UmuD is a subunit of DNA polymerase V, the enzyme that lets bacteria of the Pseudomonadota copy past damaged DNA. The site studied here was a set of strands bearing aromatic and valine side chains, bordered by loops and several acidic residues.

Target sequence: MGERAYRGDETTGFQSPAQDHIEAVPDLTELLELRRPQRYAVRVKGNGLRARGIHSGDILVVNSDAEPQSGKVCVAFVHGDVLLAVLIEKDGEWWLEPASQPAQPMGEDTEVWAMIAALVRTDV

Starting design, a helical minibinder of 81 residues: SAEKYRRVFEDLAEALERMVEETGDENAERLKEFIRDFAEREGPSEDNYEVIKRAILEFGAEYKGDKAYFRELLRIARRGR

Folding the sequences together gives this model.
């Protein structure tokens, strides 16, 4: 349940006073759709994607039913390893860029398992 | 279809059984039992396939053995997509 923005300040042509308020949100299970079987949480180990704002210890909600999207982070299987990687479409082909590793083309022993839907950080 | 998922669940359990026989991996045995018990209780379906896929991911994230076994599980799981 959200709050309607107040718009009375528009008569002056200056900025709205509502810039820094908070709003109520639904419970997190509903917000993150965690009752759906394709949606579940994993914990990040390592800091190879720190430049994208993903830290060791973070919790990622994944979606194993999501369509791949270029430029987005995924959980992938790469030669028998479970890794976080950036998914890249390049020259008509899909590539995986695992954390702290060069991009490699997708092939027989690589697979996108799930796209990242949300990040939760509890130690802030 | 339901028959596709039934076959995938059965083949996963069989591959895990072989893995347990050859390696003694206790996490693989737990995954095998989970898949068999879950498939029997809940039946084959797309939603239940997603639950099995989660279990495979969790197993693979901690797996330290010969990667050929895990790659075989992934080949089988892929058939449900």
């Amino acid at each position: 349940m959200g709050e309607r923005a107040y718009r009375g300040d528009e008569t002056t042509g200056f900025q709205s006073p509502a810039q820094d308020h908070i709003e109520a949100v639904p419970d997190l299970t509903e917000l993150l759709e965690l009752r759906r079987p394709q949606r579940y949480a994993v914990r990040v180990k390592g800091n190879g994607l720190r430049a994208r704002g993903i830290h060791s210890g973070d919790i990622l909600v994944v979606n194993s039913d999501a369509e791949p999207q270029s430029g987005k982070v995924c959980v992938a299987f790469v030669h028998g390893d479970v890794l976080l990687a950036v998914l890249i479409e390049k020259d008509g082909e899909w590539w995986l860029e695992p954390a702290s590793q060069p991009a490699q083309p997708m092939g027989e022993d690589t697979e996108v398992w799930a796209m990242i839907a949300a990040l939760v950080r509890t130690d802030v | 279809s339901a028959e596709k998922y039934r076959r995938v669940f059965e083949d996963l359990a069989e591959a895990l059984e072989r893995m347990v026989e050859e390696t003694g991996d206790e996490n693989a045995e737990r995954l095998k039992e989970f898949i068999r018990d879950f498939a029997e209780r809940e039946g084959p379906s797309e939603d239940n396939y997603e639950v099995i896929k989660r279990a495979i991911l969790e197993f693979g994230a901690e797996y330290k053995g010969d990667k050929a076994y895990f790659r075989e599980l992934l080949r089988i799981a892929r058939r449900g997509r």

The binder's third helix placed Leu57 against the target's Tyr40, Val75, Phe77, Val82 and Trp113, while its fourth helix lay over target Phe77 and the neighboring loop. All structures and binding outcomes described here came from computation, and none was measured.

## Round 1: Asp47→Trp

The edit Asp47→Trp, in the binder's third helix, left computed binding about the same. Aspartate had rested against Pro37 in a target loop, and tryptophan did likewise. Aromatic rings often stack well on proline, but the larger side chain found no additional partner. The starting design remained the baseline, the best design so far.

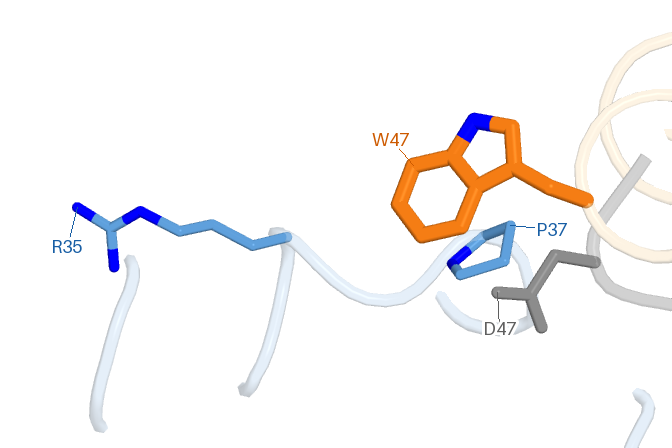
Asp47→Trp near target Arg35 and Pro37, with the old side chain in gray, the new one in orange and target residues in blue. Only one of the repeated predictions is pictured each time, with dashes for its possible hydrogen bonds; only those that persist from model to model count as bonds in the text.

## Round 2: Val51→Tyr

One helical turn along, Val51→Tyr ranked level with the baseline. Valine had only grazed target Pro37, whereas tyrosine was long enough to lie against it. Fuller contact with this proline brought no predicted advantage, and valine was retained.

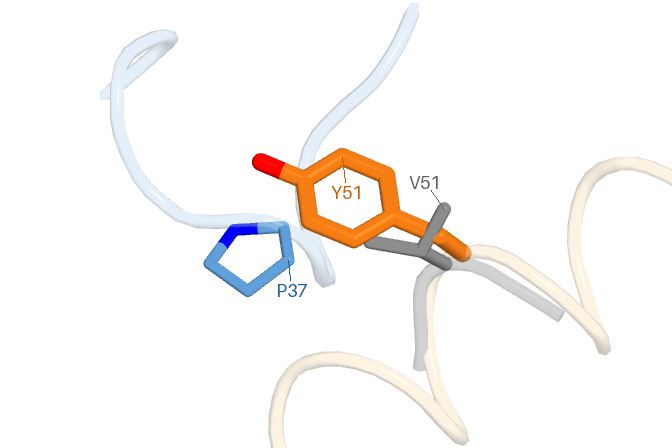
Val51→Tyr beside target Pro37.

## Round 3: Gly60→Tyr

Gly60→Tyr was predicted to destabilize the complex and was discarded. This third-helix glycine had made marginal contact with target Val82. The variant could not be placed reliably on the target, so its contacts were unknown. One plausible explanation was that the helix passed too close to the target to leave room for a large ring.

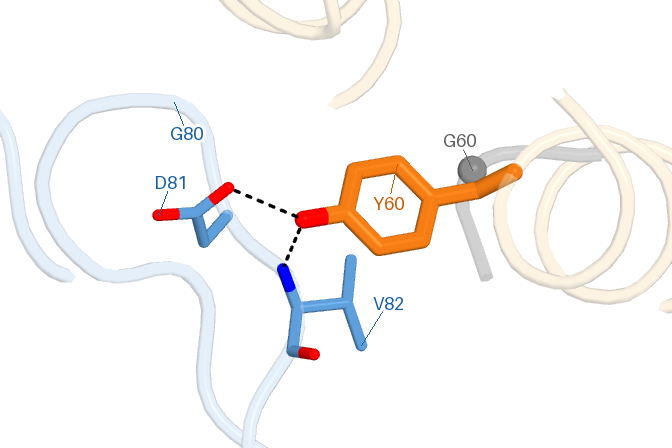
Gly60→Tyr with target Gly80, Asp81 and Val82.

## Round 4: Glu50→Trp

Glu50→Trp, also in the third helix, came out neither ahead nor behind in the prediction. Glutamate had touched target Pro37 and Gln38 and hydrogen-bonded to Ser64, but it lay near the similarly charged Asp65. Tryptophan fitted against all of these, without the charge or the hydrogen bond. Elsewhere, binder Ile56 gained contact with target Trp113, while binder Arg71 lost contact with target Gly80. The gains and losses may have cancelled, and the edit was not kept.

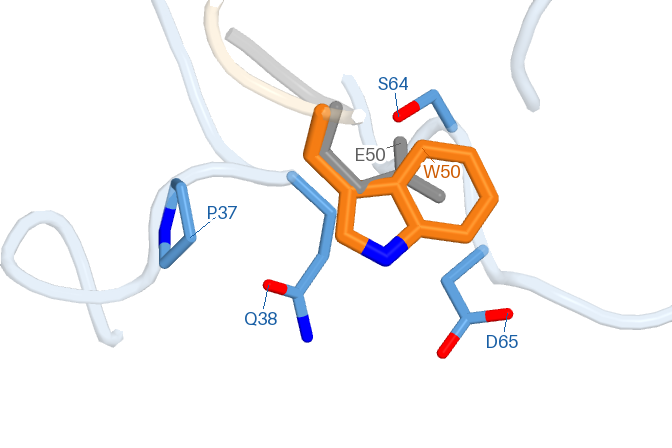
Glu50→Trp among target Pro37, Gln38, Ser64 and Asp65.

## Round 5: Asp47→Gly

Removing a side chain with Asp47→Gly was predicted to be harmless, though no help. Most of the contact with target Pro37 disappeared. Since both tryptophan and glycine were tolerated, position 47 appeared to contribute little. Aspartate stayed.

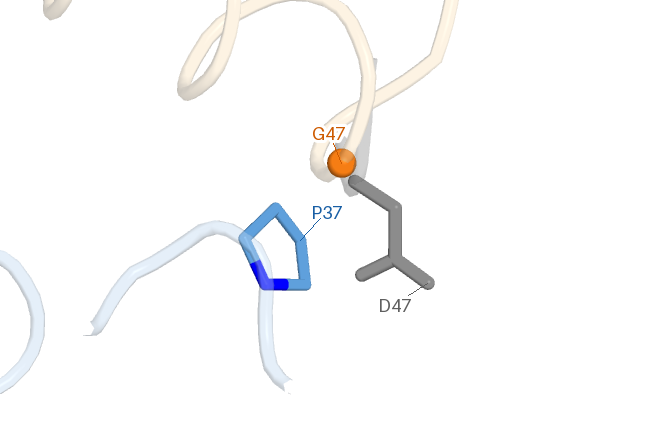
Asp47→Gly beside target Pro37.

## Round 6: Glu50→Tyr

With Glu50→Tyr, computed binding held steady. The ring lay against target Pro37, Gln38 and Ser64, and the negative charge near Asp65 was gone. However, binder Arg71 lost its contact with target Gly80, and binder Arg81 its salt bridge to target Glu111. These losses may have offset any local benefit, and the baseline was unchanged.

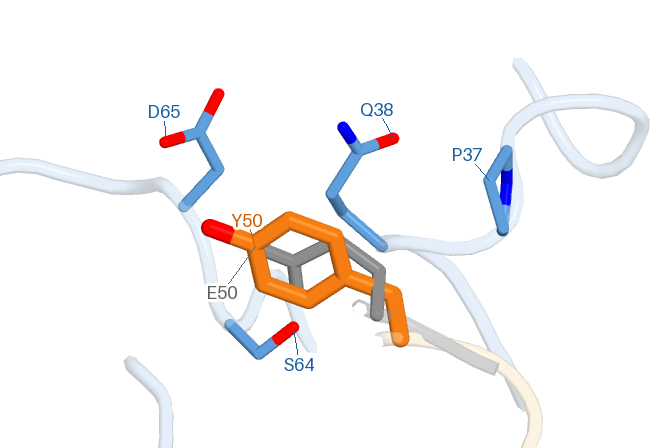
Glu50→Tyr among target Pro37, Gln38, Ser64 and Asp65.

## Round 7: Ala39→Val

Ala39→Val made no appreciable difference to the ranking and was set aside. The position lay in the binder's second helix, where neither residue made consistent contact with the target, so the added bulk had no direct way to improve the interface.

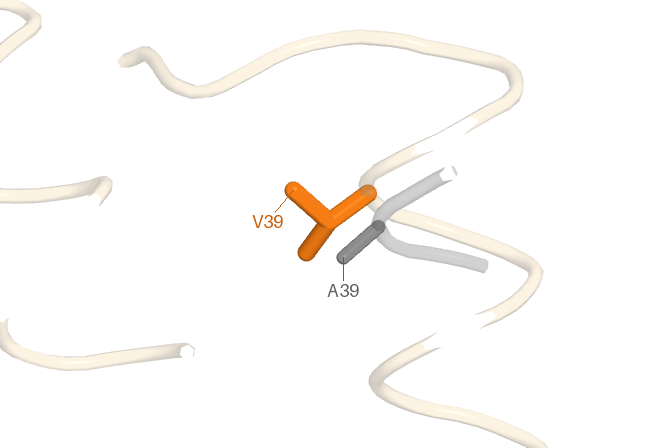
Ala39→Val, with no target residue near enough to show.

## Round 8: Ala77→Lys

In the fourth helix, Ala77→Lys ranked about the same as the baseline. Alanine had just brushed target Trp113. Lysine instead donated a hydrogen bond to the backbone of target Arg39, with the binder sitting differently on the target. The bond therefore belonged to another arrangement and could not be counted as an addition to the old interface. Alanine was retained.

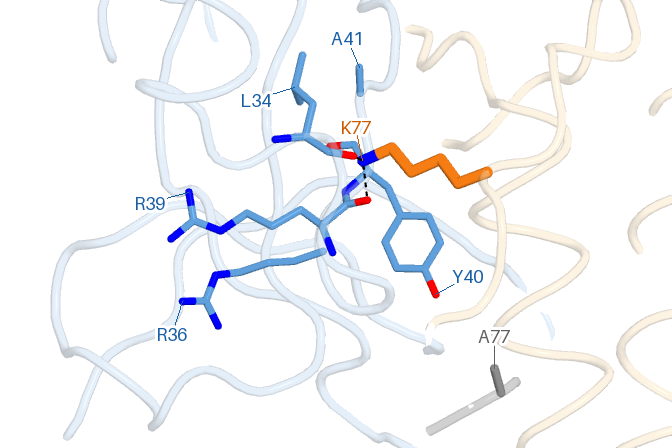
Ala77→Lys, with the old binder superimposed on the new pose, near target Leu34, Arg36, Arg39, Tyr40 and Ala41.

## Round 9: Arg81→Met

At the binder's C-terminus, Arg81→Met was predicted to be neutral. Arginine's salt bridge to target Glu111 gave way to methionine packing against Glu111 and Trp113, and binder Lys53 gained a backbone hydrogen bond with that tryptophan. The exchange was apparently an even one, and it was not carried forward.

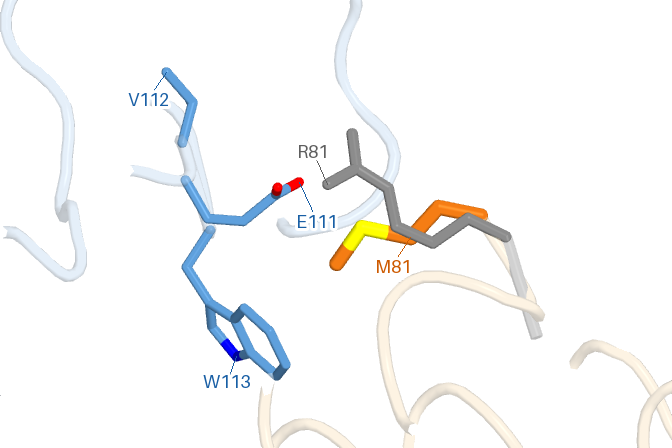
Arg81→Met near target Glu111, Val112 and Trp113.

## Round 10: Glu50→Phe

Glu50→Phe was predicted to stabilize the complex, and this variant became the baseline. Phenylalanine gave up the hydrogen bond to target Ser64 but lay across Pro37, Gln38, Ser64 and Asp65, with no contacts lost elsewhere.

Relief of repulsion from target Asp65 could not be the whole explanation, because tryptophan and tyrosine had also removed the charge. Phenylalanine, the smallest of the three and the only one without a polar group on its ring, may have covered this patch with less disturbance to the rest of the interface.

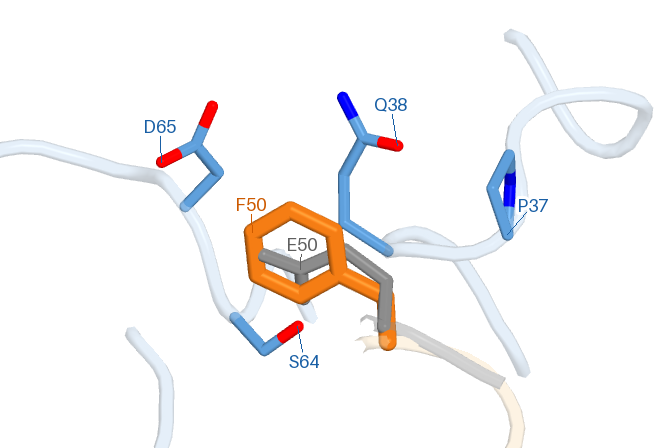
Glu50→Phe among target Pro37, Gln38, Ser64 and Asp65.

## Round 11: Leu74→Val

When Leu74→Val was added in the fourth helix, computed binding went up. Leucine had contacted target Phe77 and Trp113, whereas valine contacted Phe77 and Glu111. Target Trp113 meanwhile gained a backbone hydrogen bond with binder Lys53 and closer contact with binder Ala77.

Valine usually suits a helix less well than leucine, so the benefit probably came from fit: a shorter side chain may have let its neighbors settle against the target. The edit joined Phe50 in the baseline.

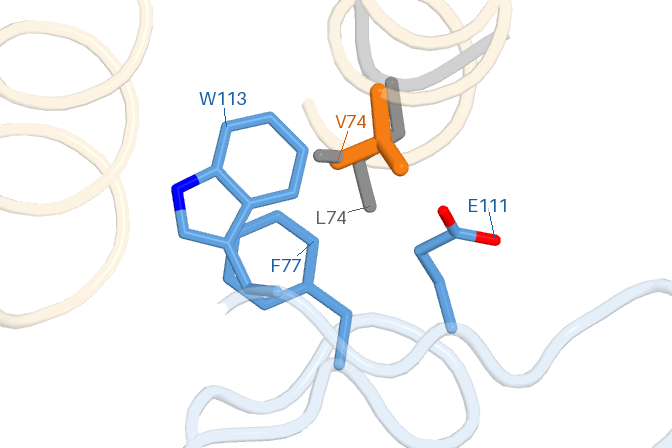
Leu74→Val facing target Phe77, Glu111 and Trp113.

## Round 12: Arg54→Thr

Arg54→Thr, in the third helix, came out behind in the prediction. Both side chains touched target Tyr40, and binder Glu58 even gained a hydrogen bond to it, but binder Leu57 lost contact with target Val82. Arginine's long chain and flat charged group can cover an aromatic ring more fully than threonine can. Losing that coverage, along with some central packing, probably outweighed the new bond. Arginine was kept.

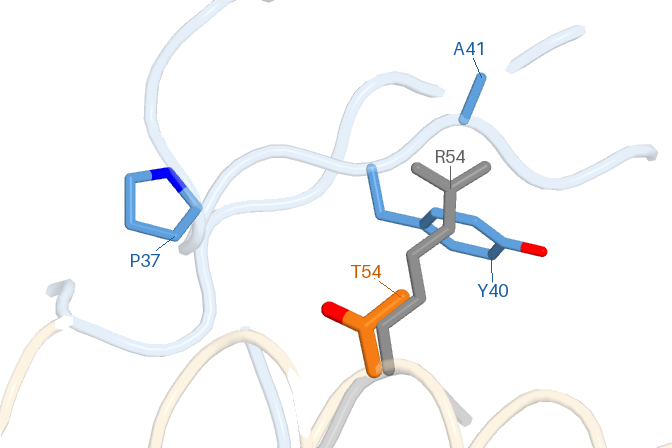
Arg54→Thr near target Pro37, Tyr40 and Ala41.

## Round 13: Ala39→Val

Ala39→Val, now tested alongside Phe50 and Val74, again left the ranking essentially unchanged. Neither alanine nor valine engaged the target in any lasting way on this background either, and the baseline stood.

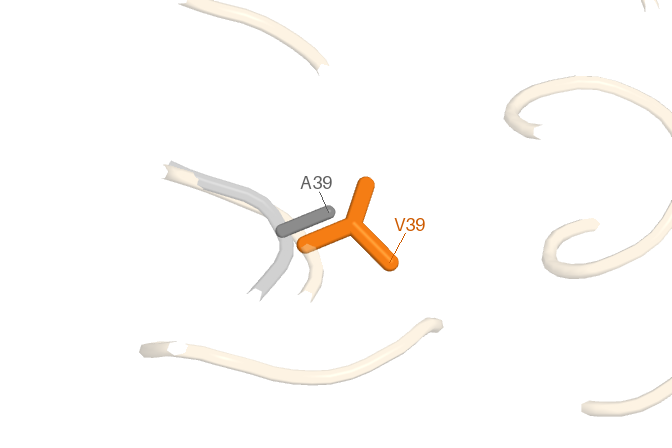
Ala39→Val, with no target residue within drawing range.

## Round 14: Arg81→Lys

The conservative edit Arg81→Lys had no clear effect on computed binding and was not adopted. Lysine preserved the positive charge but lost the salt bridge, only skimming target Glu111 and Val112. Together with the methionine variant, this suggested that the terminal salt bridge was dispensable, as exposed ion pairs at chain ends often are.

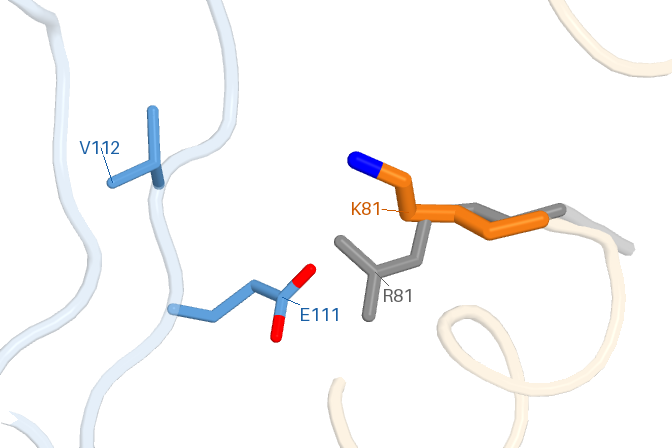
Arg81→Lys beside target Glu111 and Val112.

## Round 15: Phe70→Val

Phe70→Val, in the fourth helix, ranked far better than the baseline and was carried forward. Phenylalanine had lain against target Phe77, Gly80 and Val82. Valine kept Phe77 and Gly80, while binder Ala61 took up contact with Val82. Binder Val74 now reached target Trp113, and binder Arg81 pressed against target Glu111, although binder Arg71 lost touch with target Gly80.

Contacts gained on both helices suggested that the bulky ring had acted as a wedge, holding the surfaces apart. A side chain that touched the target extensively could evidently still be too large for its place.

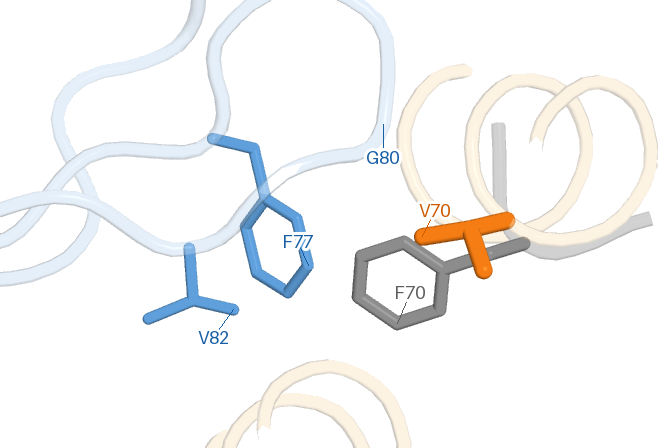
Phe70→Val facing target Phe77, Gly80 and Val82.

## Round 16: Glu26→Pro

Glu26→Pro was predicted to be neither helpful nor harmful. Neither residue held a contact with the target from this second-helix position. Binder Arg81 lost its packing against target Glu111, a distant change that the contacts did not explain. The edit was not kept.

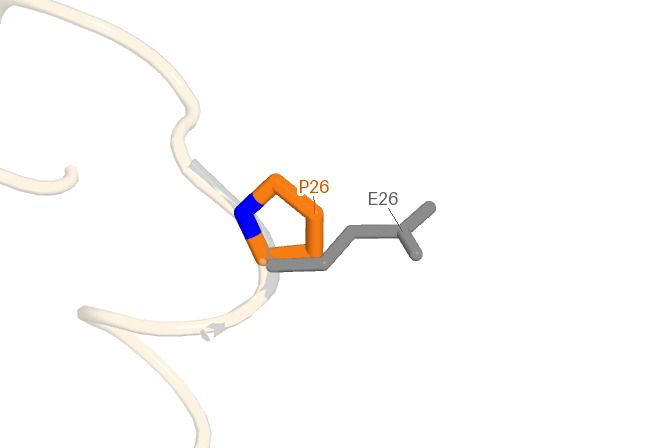
Glu26→Pro, with no target residue close enough to appear.

## The final design and its interface

The best design carried Glu50→Phe + Phe70→Val + Leu74→Val. It ranked far better than the start, and its interface was predicted with confidence.

Final sequence: SAEKYRRVFEDLAEALERMVEETGDENAERLKEFIRDFAEREGPSEDNYFVIKRAILEFGAEYKGDKAYVRELVRIARRGR

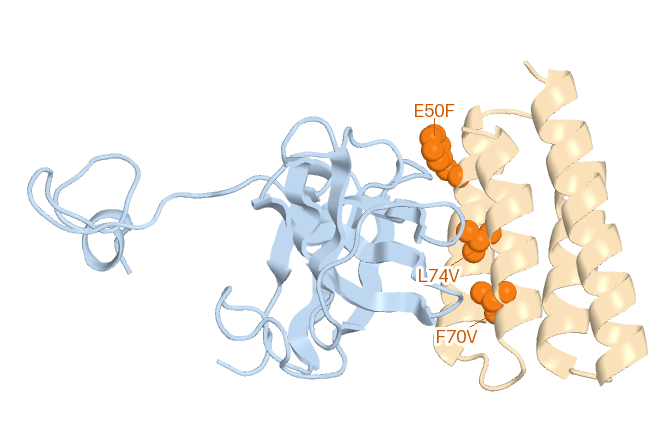
The whole final complex, with the target in pale blue, the binder in pale orange and the side chains changed from the start as orange spheres.

The predictions favored a closely fitted hydrophobic center. Binder Leu57 spanned target Tyr40, Val75, Phe77, Val82 and Trp113, with binder Lys53, Ile56 and Ala77 also meeting Trp113 and binder Ala61 meeting Val82. Facing target Phe77, compact valines at binder positions 70 and 74 were preferred to the larger originals, especially at 70. At binder position 50, phenylalanine alone among the rings tested improved on glutamate, and at position 54 arginine suited target Tyr40 better than threonine.

Around this center, basic binder residues met the target's acids in the model: Lys67 paired with Asp81, Arg71 and Arg75 with Asp109, and Arg78 and Arg81 with Glu111. Of these, only Arg81 was varied, and it appeared replaceable.

The predictions argued against placing a large ring at binder Gly60 or shortening Arg54 to threonine, and offered no reward for extra bulk at positions 47 and 51 or for the edits away from the interface. Above all, they favored side chains sized to let both helices lie close against the target's strands.